A methionine on a loop, beside a stretch of helices bearing both greasy and charged side chains, is the landmark of this site. It belongs to a MarR family transcriptional regulator from Paracoccaceae, the target of a 65-residue, three-helix minibinder.

Target sequence: MSVSQVPATDPFHDDPDPETGYNRLWINLLRVQRSTMARVARELRAHGIGDPLWSEILVQLDRAGEAGIVMSELEQRLMCPQYSLSRHIARMEELGYVRGAGAKGPGRAKKVTLTPEGRAKMDEIDPIFSHIMQQEFSTRLSTEEAYDMVRYLIRLYP

Starting binder: MRRYRALFFFLQSLFFQRYLELKEYVESNGGDSKEVLEKFKKAFRDFTDYFDEDSKDSKDFLALI

Backbone model:
């Protein structure tokens, strides 16, 4: 039987007070989130997705179907009215992921549709997220440990 | 049934982040954030319908916020 009171097996036994534990929680949540997001952004760029917002744009256009969606409604669905959506759309159109409405002019009246290449890009990037999940979590935590963490994190929802 | 499951979880996190930023912006300018929350919940359910027919995790999350 292992003795749980052995100080050397508790890496936090020297912590001076309970507040140290909460500080450790906060900084390590930030560290893990930052590390994981940096990795996702790197993989997305390597696969032709210049900004994570493009992934959301692709989803919204796939939802809109062949009829497409006007820029102003797309801004509303993304909840990002202050973003430079037209610049992102122009870059994605240059890469062939989306298509604009031609002669209707730029801006909010422009209709945008998803191309077959854009849809194929969605298929291409989904396995990337699954792979990152394996490398970052399932090789380092058991399923039971992952659910333990989830149960604690849910308590922290605002 | 479920398409792009990993993409869904990733996009959910980005979408929630923008909701929080918009909520803070509205409240910092003296506005009521209830409309922002309802807009977020509607858009979130639309994502759920697109990606997943029935997600316990998504329903649990929406019930808590």
């Amino acid at each position: 039987m292992s003795v749980s009171q052995v100080p050397a097996t508790d890496p936090f036994h020297d912590d001076p007070d309970p507040e140290t534990g909460y500080n450790r929680l906060w900084i390590n949540l930030l560290r893990v989130q930052r590390s994981t997001m940096a990795r996702v952004a790197r993989e997305l760029r390597a696969h032709g997705i210049g900004d994570p917002l493009w992934s959301e744009i692709l989803v919204q256009l796939d939802r809109a179907g062949e009829a497409g969606i006007v820029m102003s409604e797309l801004e509303q669905r993304l909840m990002c009215p202050q973003y430079s959506l037209s610049r992102h759309i122009a870059r994605m159109e240059e890469l062939g992921y989306v298509r604009g409405a031609g002669a209707k002019g730029p801006g909010r009246a422009k209709k945008v549709t998803l191309t077959p290449e854009g849809r194929a890009k969605m298929d291409e990037i989904d396995p990337i997220f699954s792979h990152i999940m394996q490398q970052e979590f399932s090789t380092r935590l058991s399923t039971e440990e992952a659910y333990d963490m989830v149960r604690y994190l849910i308590r922290l929802y605002p | 049934m479920r398409r792009y499951r990993a993409l869904f979880f990733f996009l959910q996190s980005l979408f929630f982040q923008r909701y929080l930023e918009l909520k803070e912006y509205v409240e910092s300018n003296g506005g009521d954030s209830k409309e922002v929350l309802e807009k977020f919940k509607k858009a979130f359910r639309d994502f759920t319908d697109y990606f997943d027919e029935d997600s316990k995790d998504s329903k649990d999350f929406l019930a808590l916020i």

All structures here are computed, and every verdict on binding comes from a prediction rather than a measurement. Substitutions always refer to the binder, and each mutant is compared with the working design, the best so far.

## Positions 50 and 61

What do Y50D and F61I do together? The binder's Tyr50 lies against the target's Val59 and Arg63 and hydrogen-bonds to Asp62, while its Phe61 touches the target's Tyr157.

The mutant is predicted to bind worse, and no reliable complex emerges. Aspartate may be unwelcome near Asp62, though either substitution could be responsible.

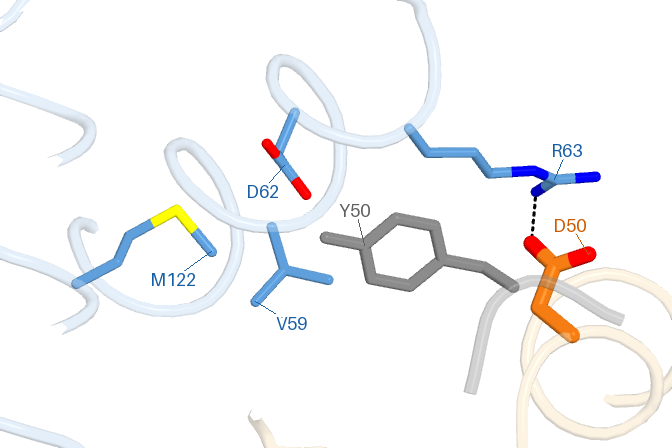
Y50D beside the target's Val59, Asp62 and Arg63, with the old side chain gray, the new one orange and target residues blue. Each close-up shows one of several predicted models, with close polar atoms joined by dashes; only those that persist from model to model count as bonds in the text.

## Positions 3 and 50

How does Y50H fare alongside R3N? Histidine replaces the same tyrosine, and the binder's Arg3 has no consistent partner.

Predicted binding is essentially unchanged, so the starting design stays. His50 hydrogen-bonds to the target's Arg63, perhaps offsetting the lost Val59 and Asp62 contacts. Asn3 only grazes its Asp126.

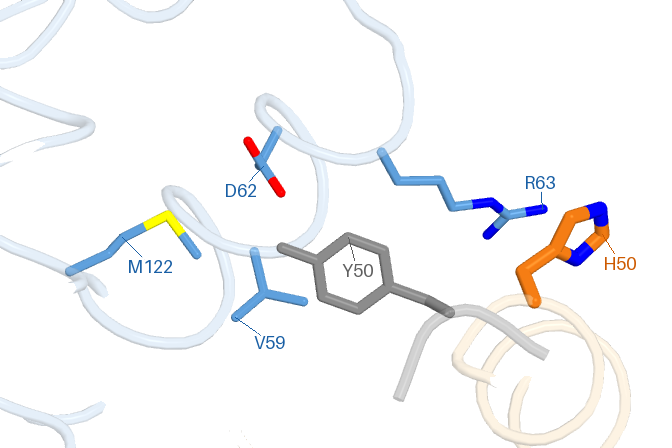
Y50H with the target's Val59, Asp62 and Arg63.

## Positions 3 and 15

What if R3N comes with F15L instead? The binder's Phe15 rests on the landmark methionine, Met79.

The calculation again has no clear preference, and neither substitution is kept. Leu15 reaches the target's Leu78 as well as Met79, but contacts near the binder's N-terminus slip, so the effects may cancel.

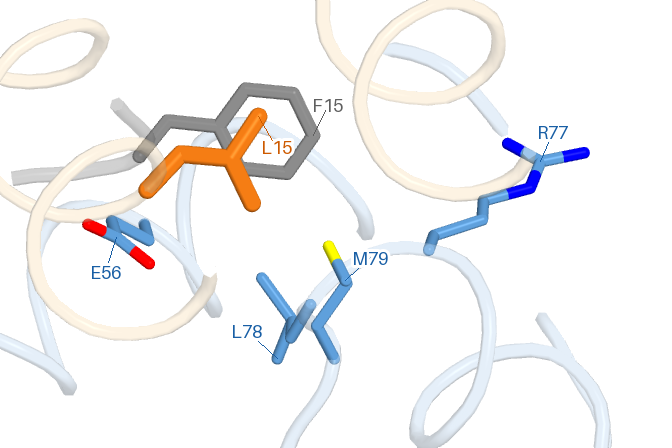
F15L with the target's Leu78 and Met79.

## Positions 46 and 65

What follows from D46I with I65V? The binder's Asp46 forms a salt bridge with the target's Arg63, and its last residue, Ile65, brushes Pro158.

The result is a predicted loss, with no trustworthy placement of the binder. Isoleucine cannot pair with a positive charge, making the missing salt bridge the likelier cause.

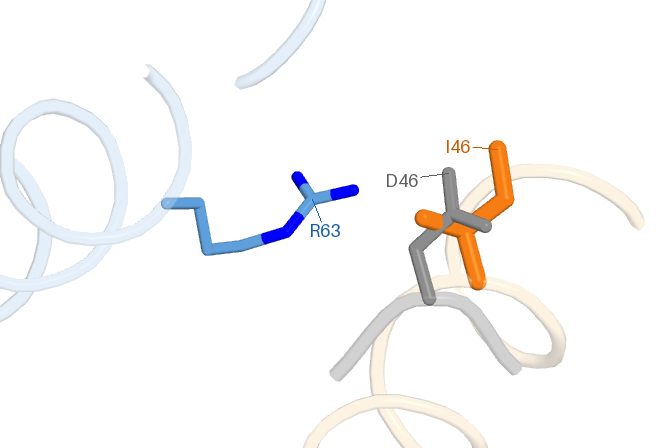
D46I, overlaid on the earlier design's pose, with the target's Arg63.

## Positions 39 and 64

How does the interface respond to K39Q and L64S? The binder's Lys39 leans on the target's Met79, and its Leu64 on Tyr157.

This pair is predicted to boost binding and enters the working design. Both contacts survive, and Gln39 adds a hydrogen bond to the backbone of the target's Gln76. That bond could explain the gain, although the serine may contribute.

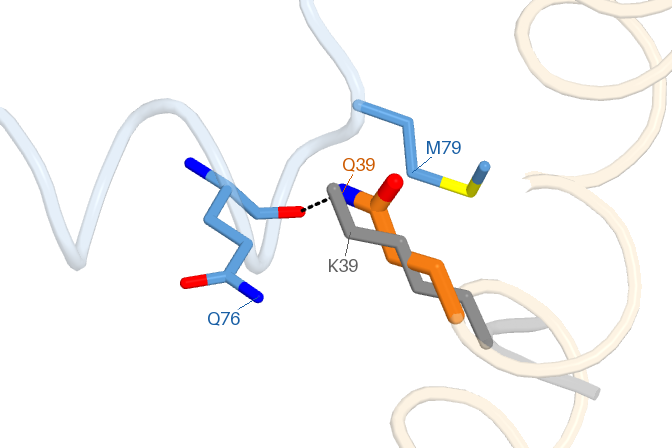
K39Q with the target's Gln76 and Met79.

## Positions 16 and 18

What comes of F16L and R18F? The binder's Phe16 makes no lasting contact. Its Arg18 forms a salt bridge with the target's Glu56 and a hydrogen bond to the backbone of Leu78.

A large predicted loss follows, and the complex cannot be modelled with confidence. Phenylalanine can supply neither of arginine's polar interactions, which points toward R18F.

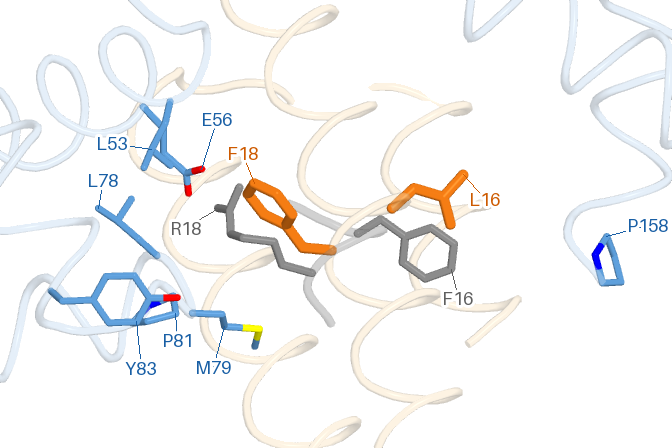
R18F and F16L, with target residues including Glu56, Leu78 and Met79.

## Positions 3 and 6

Where do R3H and A6D lead? The binder's Arg3 still lacks a regular partner, while its Ala6 sits against the target's Phe129 and Ser130.

The calculation strongly disfavors the mutant and finds no dependable pose. Burying a carboxylate against Phe129, near the acidic Asp126, would plausibly be costly.

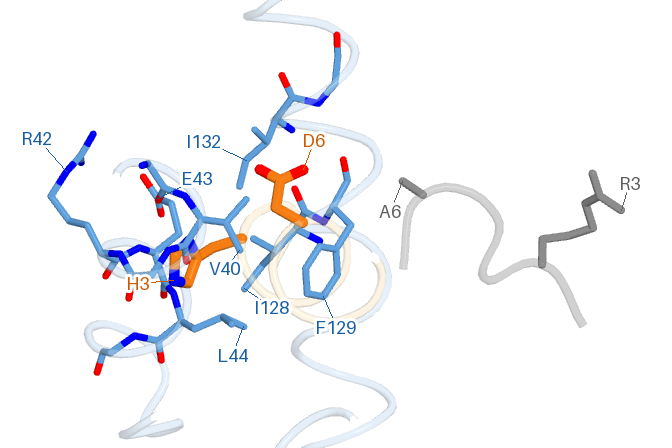
A6D and R3H, overlaid on the earlier design's pose, with target residues including Val40, Phe129 and Met133.

## Positions 10 and 61

What is the effect of F10Y with F61I? The binder's Phe10 nestles among the target's Met37, Val40, Pro52 and Phe129, and its Phe61 meets Tyr157.

Together they are predicted to diminish binding. Tyr10 trades Pro52 for the target's Leu44, and Ile61 loses touch with the target. A hydroxyl may suit this oily pocket poorly, but F61I now features in two predicted losses and could share the blame.

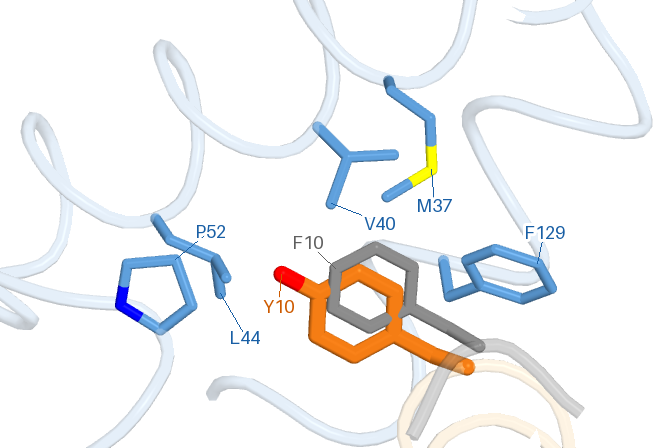
F10Y with the target's Met37, Val40, Leu44, Pro52 and Phe129.

## Positions 19 and 36

How do Y19H and V36F play out around the target's Met79? The binder's Tyr19 presses on it, while Val36 hardly reaches it.

The mutant is predicted to bind worse. Phe36 now meets Met79, but His19 and the binder's Phe15 lose it, and Gln39 gives up its hydrogen bond. The added ring may displace its neighbors.

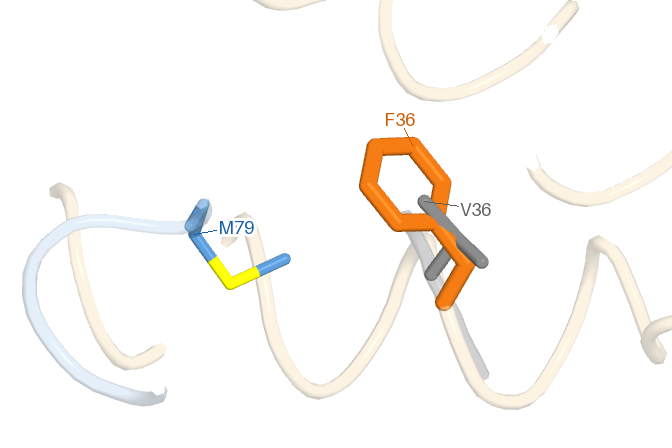
V36F with the target's Met79.

## Positions 50 and 64

What about Y50T with S64F? The binder's Tyr50 spans the target's Val59, Asp62 and Arg63, and its Ser64 touches Tyr157.

Predicted binding falls sharply, leaving no credible pose. Threonine is probably too short to cover the tyrosine's footprint, though the bulky Phe64 may also interfere.

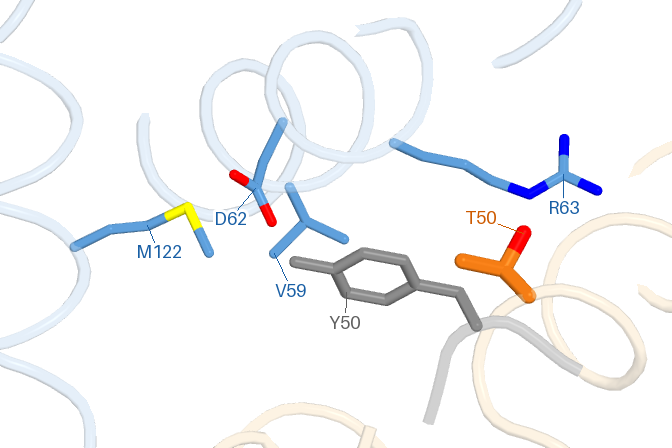
Y50T with the target's Val59, Asp62 and Arg63.

## Positions 4 and 7

What happens with Y4S and L7M? The binder's Tyr4 lies on the target's Met122 and Asp126 and hydrogen-bonds to Asp123. Its Leu7 contacts Val59 and Phe129.

The calculation favors the pair, and both are carried forward. Ser4 hydrogen-bonds to the target's Asp126 through side chain and backbone, while Met7 keeps Phe129. The binder's Arg3 now reaches Met122, Leu11 reaches Phe129 and Leu14 reaches Met37, suggesting that the first helix settles differently.

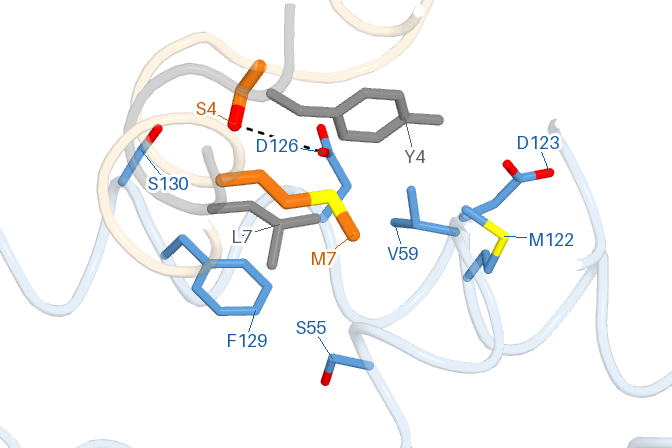
L7M and Y4S, with target residues including Met122, Asp126 and Phe129.

## Positions 14 and 19

What difference do L14V and Y19L make? The binder's Leu14 fits against the target's Met37, Pro52 and Glu56, and its Tyr19 against Met79.

There is a predicted loss. Both smaller side chains only skim their former partners, so these positions appear to need reach as well as hydrophobicity.

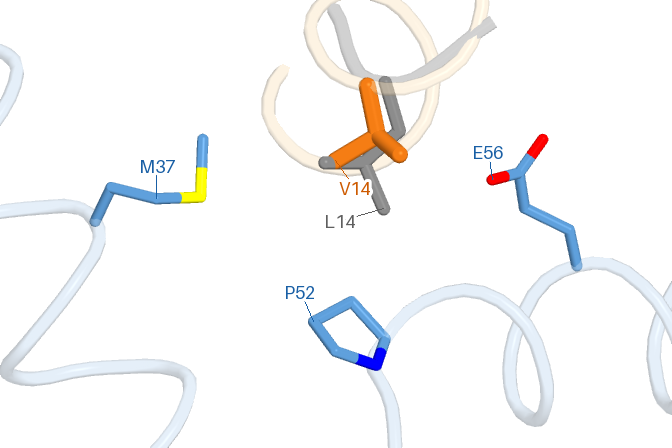
L14V with the target's Met37, Pro52 and Glu56.

## Positions 47 and 50

How are F47I and Y50R received? The binder's Phe47 and Tyr50 both cover the target's Val59, and the tyrosine also engages Asp62 and Arg63.

This mutant is predicted to bind far worse. Ile47 merely brushes the target's Gln60, and Arg50 sits close to the equally positive Arg63. Charge repulsion and the uncovering of Val59 probably both matter.

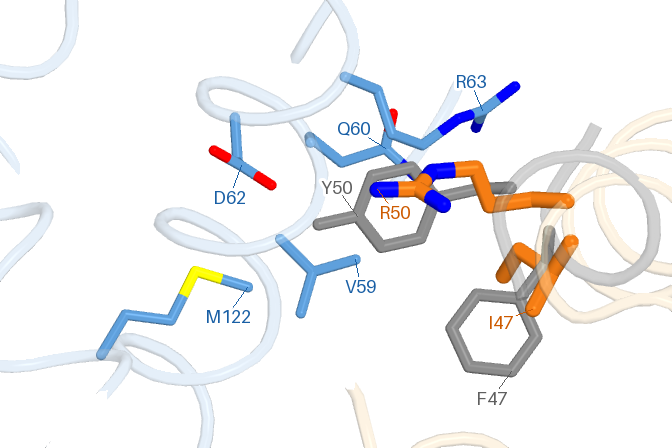
Y50R and F47I with the target's Val59, Gln60, Asp62 and Arg63.

## Positions 10 and 50

What do F10T and Y50F bring? The binder's Phe10 contacts the target's Met37, Val40 and Phe129, and its Tyr50 hydrogen-bonds to Asp62.

The pair is disfavored by the calculation. Thr10 keeps the same neighbors but presumably fills the pocket less well. Phe50 retains Val59 and Arg63 but has no hydroxyl for Asp62. The two costs cannot be separated.

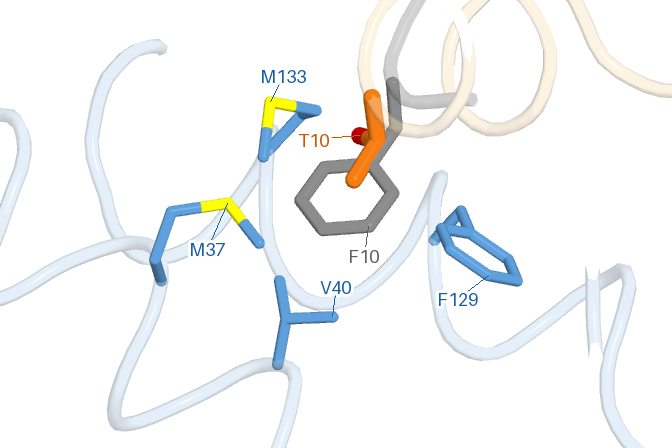
F10T with the target's Met37, Val40, Phe129 and Met133.

## Positions 6 and 11

What results from A6I and L11Y? The binder's Ala6 touches the target's Phe129 and Ser130, and its Leu11 touches Ser55, Glu56 and Phe129.

The substitutions are predicted to diminish binding. Yet Ile6 extends to the target's Met133, while Tyr11 adds Val59 and a hydrogen bond to Ser55. These contacts do not explain the loss.

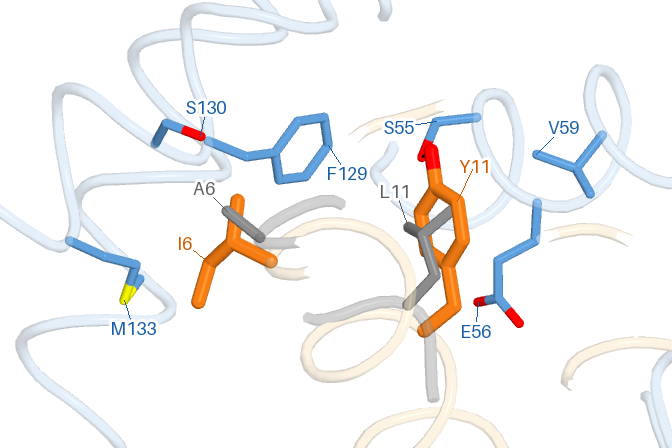
L11Y and A6I, with target residues including Ser55, Phe129 and Met133.

## Positions 6 and 15

How does A6P combine with F15L? The binder's Ala6, at the start of the first helix, rests on the target's Phe129 and Ser130. Its Phe15 by now only grazes Glu56, Leu78 and Met79.

The outcome is a predicted gain, and both join the working design. Pro6 adds the target's Met133, and Leu15 sits snugly on Leu78 and Met79. Ile6 also reached Met133, so proline's fit in a helix's first turn may matter more. F15L appeared earlier in a neutral pair, but in another background, which leaves the credit uncertain.

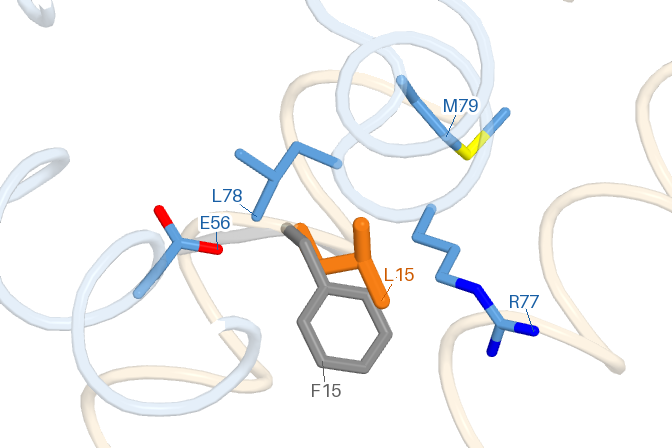
F15L with the target's Glu56, Arg77, Leu78 and Met79.

## Positions 46 and 61

What changes with D46V and F61L? The binder's Asp46 now forms salt bridges with the target's Arg63 and Arg77 and a hydrogen bond to Gln60. Its Phe61 scarcely meets Tyr157.

The mutant is predicted to bind worse. Val46 only leans on Arg63, and Leu61 has no stable contact. As with D46I, removing the negative charge is the likely cause.

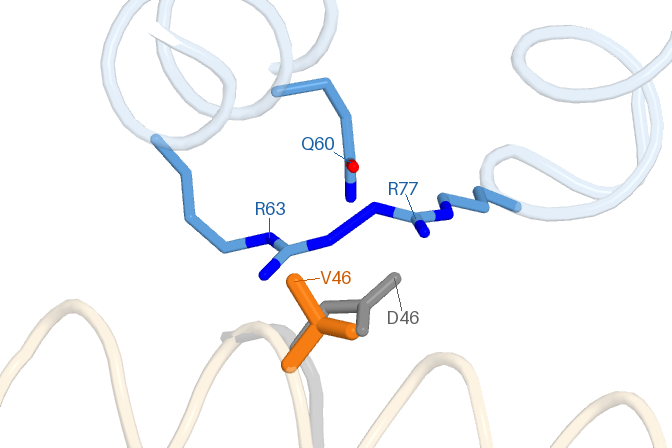
D46V with the target's Gln60, Arg63 and Arg77.

## Positions 3 and 39

Where do R3P and Q39R leave the design? The binder's Arg3 now lies on the target's Met122 and Asp126 and forms a salt bridge with Asp123. Its Gln39 touches Met79 and bonds to the Gln76 backbone.

The calculation disfavors this combination. Arg39 gains hydrogen bonds to the target's Glu75 and Gln76, but Pro3 makes only glancing contact. Losing the salt bridge may outweigh the new bonds.

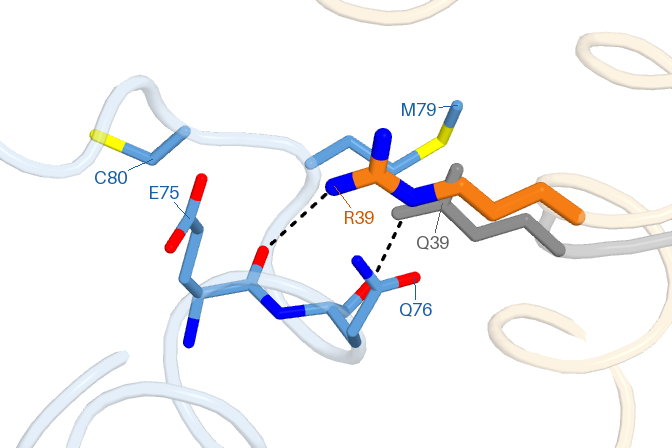
Q39R with the target's Glu75, Gln76 and Met79.

## Positions 18 and 50

What does R18Q do in the company of Y50H? The binder's Arg18 holds the target's Glu56, Leu78 backbone and Met79. Its Tyr50 touches Val59, Asp62, Arg63 and Met122.

A large predicted loss results. Gln18 bonds to the Met79 backbone but forfeits Glu56, and His50 keeps only Arg63. Since Y50H was tolerated in an earlier background, the lost salt bridge is the stronger suspect.

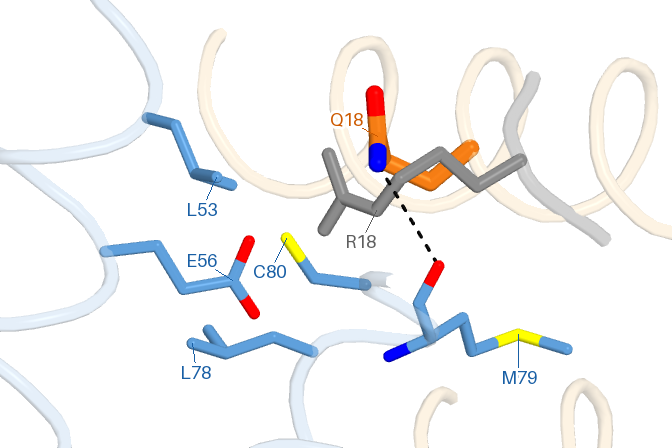
R18Q, with target residues including Glu56, Leu78 and Met79.

## What the predictions favor

The best design carries Y4S, A6P, L7M, F15L, K39Q and L64S. It has a confidently modelled interface and is predicted to bind far better than the start.

Final binder: MRRSRPMFFFLQSLLFQRYLELKEYVESNGGDSKEVLEQFKKAFRDFTDYFDEDSKDSKDFLASI

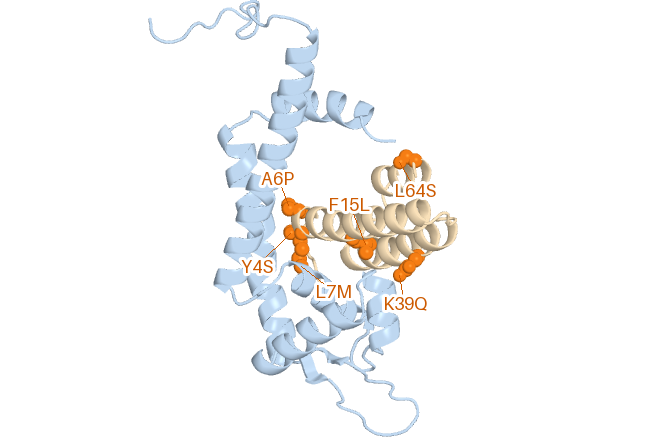
The final complex, with the target pale blue, the binder pale orange and side chains that differ from the start as orange spheres.

Because substitutions came in pairs, preferences at single positions remain inferences. On the binder's first helix, the predictions favor a hydrophobic face: Pro6 and Met7 against the target's Phe129, Phe10 in the pocket by Met37 and Val40, and leucines at 11 and 14 along Ser55, Glu56 and Pro52. The target's Met79 is best surrounded by the binder's Leu15, Tyr19 and Phe40, with Gln39 bonding to the nearby backbone.

Around this core, the predictions favor matched polar partners. The binder's Arg18 pairs with the target's Glu56, Asp46 with Arg63 and Arg77, Arg3 with Asp123, and Ser4 with Asp126. The binder's Phe47 and Tyr50 cover the target's Val59, with the tyrosine hydroxyl reaching Asp62.

The calculations argue against removing the charge at binder positions 18 or 46, placing a charge at 6 or 50, and shortening the side chains at 10, 14, 19 or 47. They also caution against adding bulk merely to gain contacts, as at 11 and 36.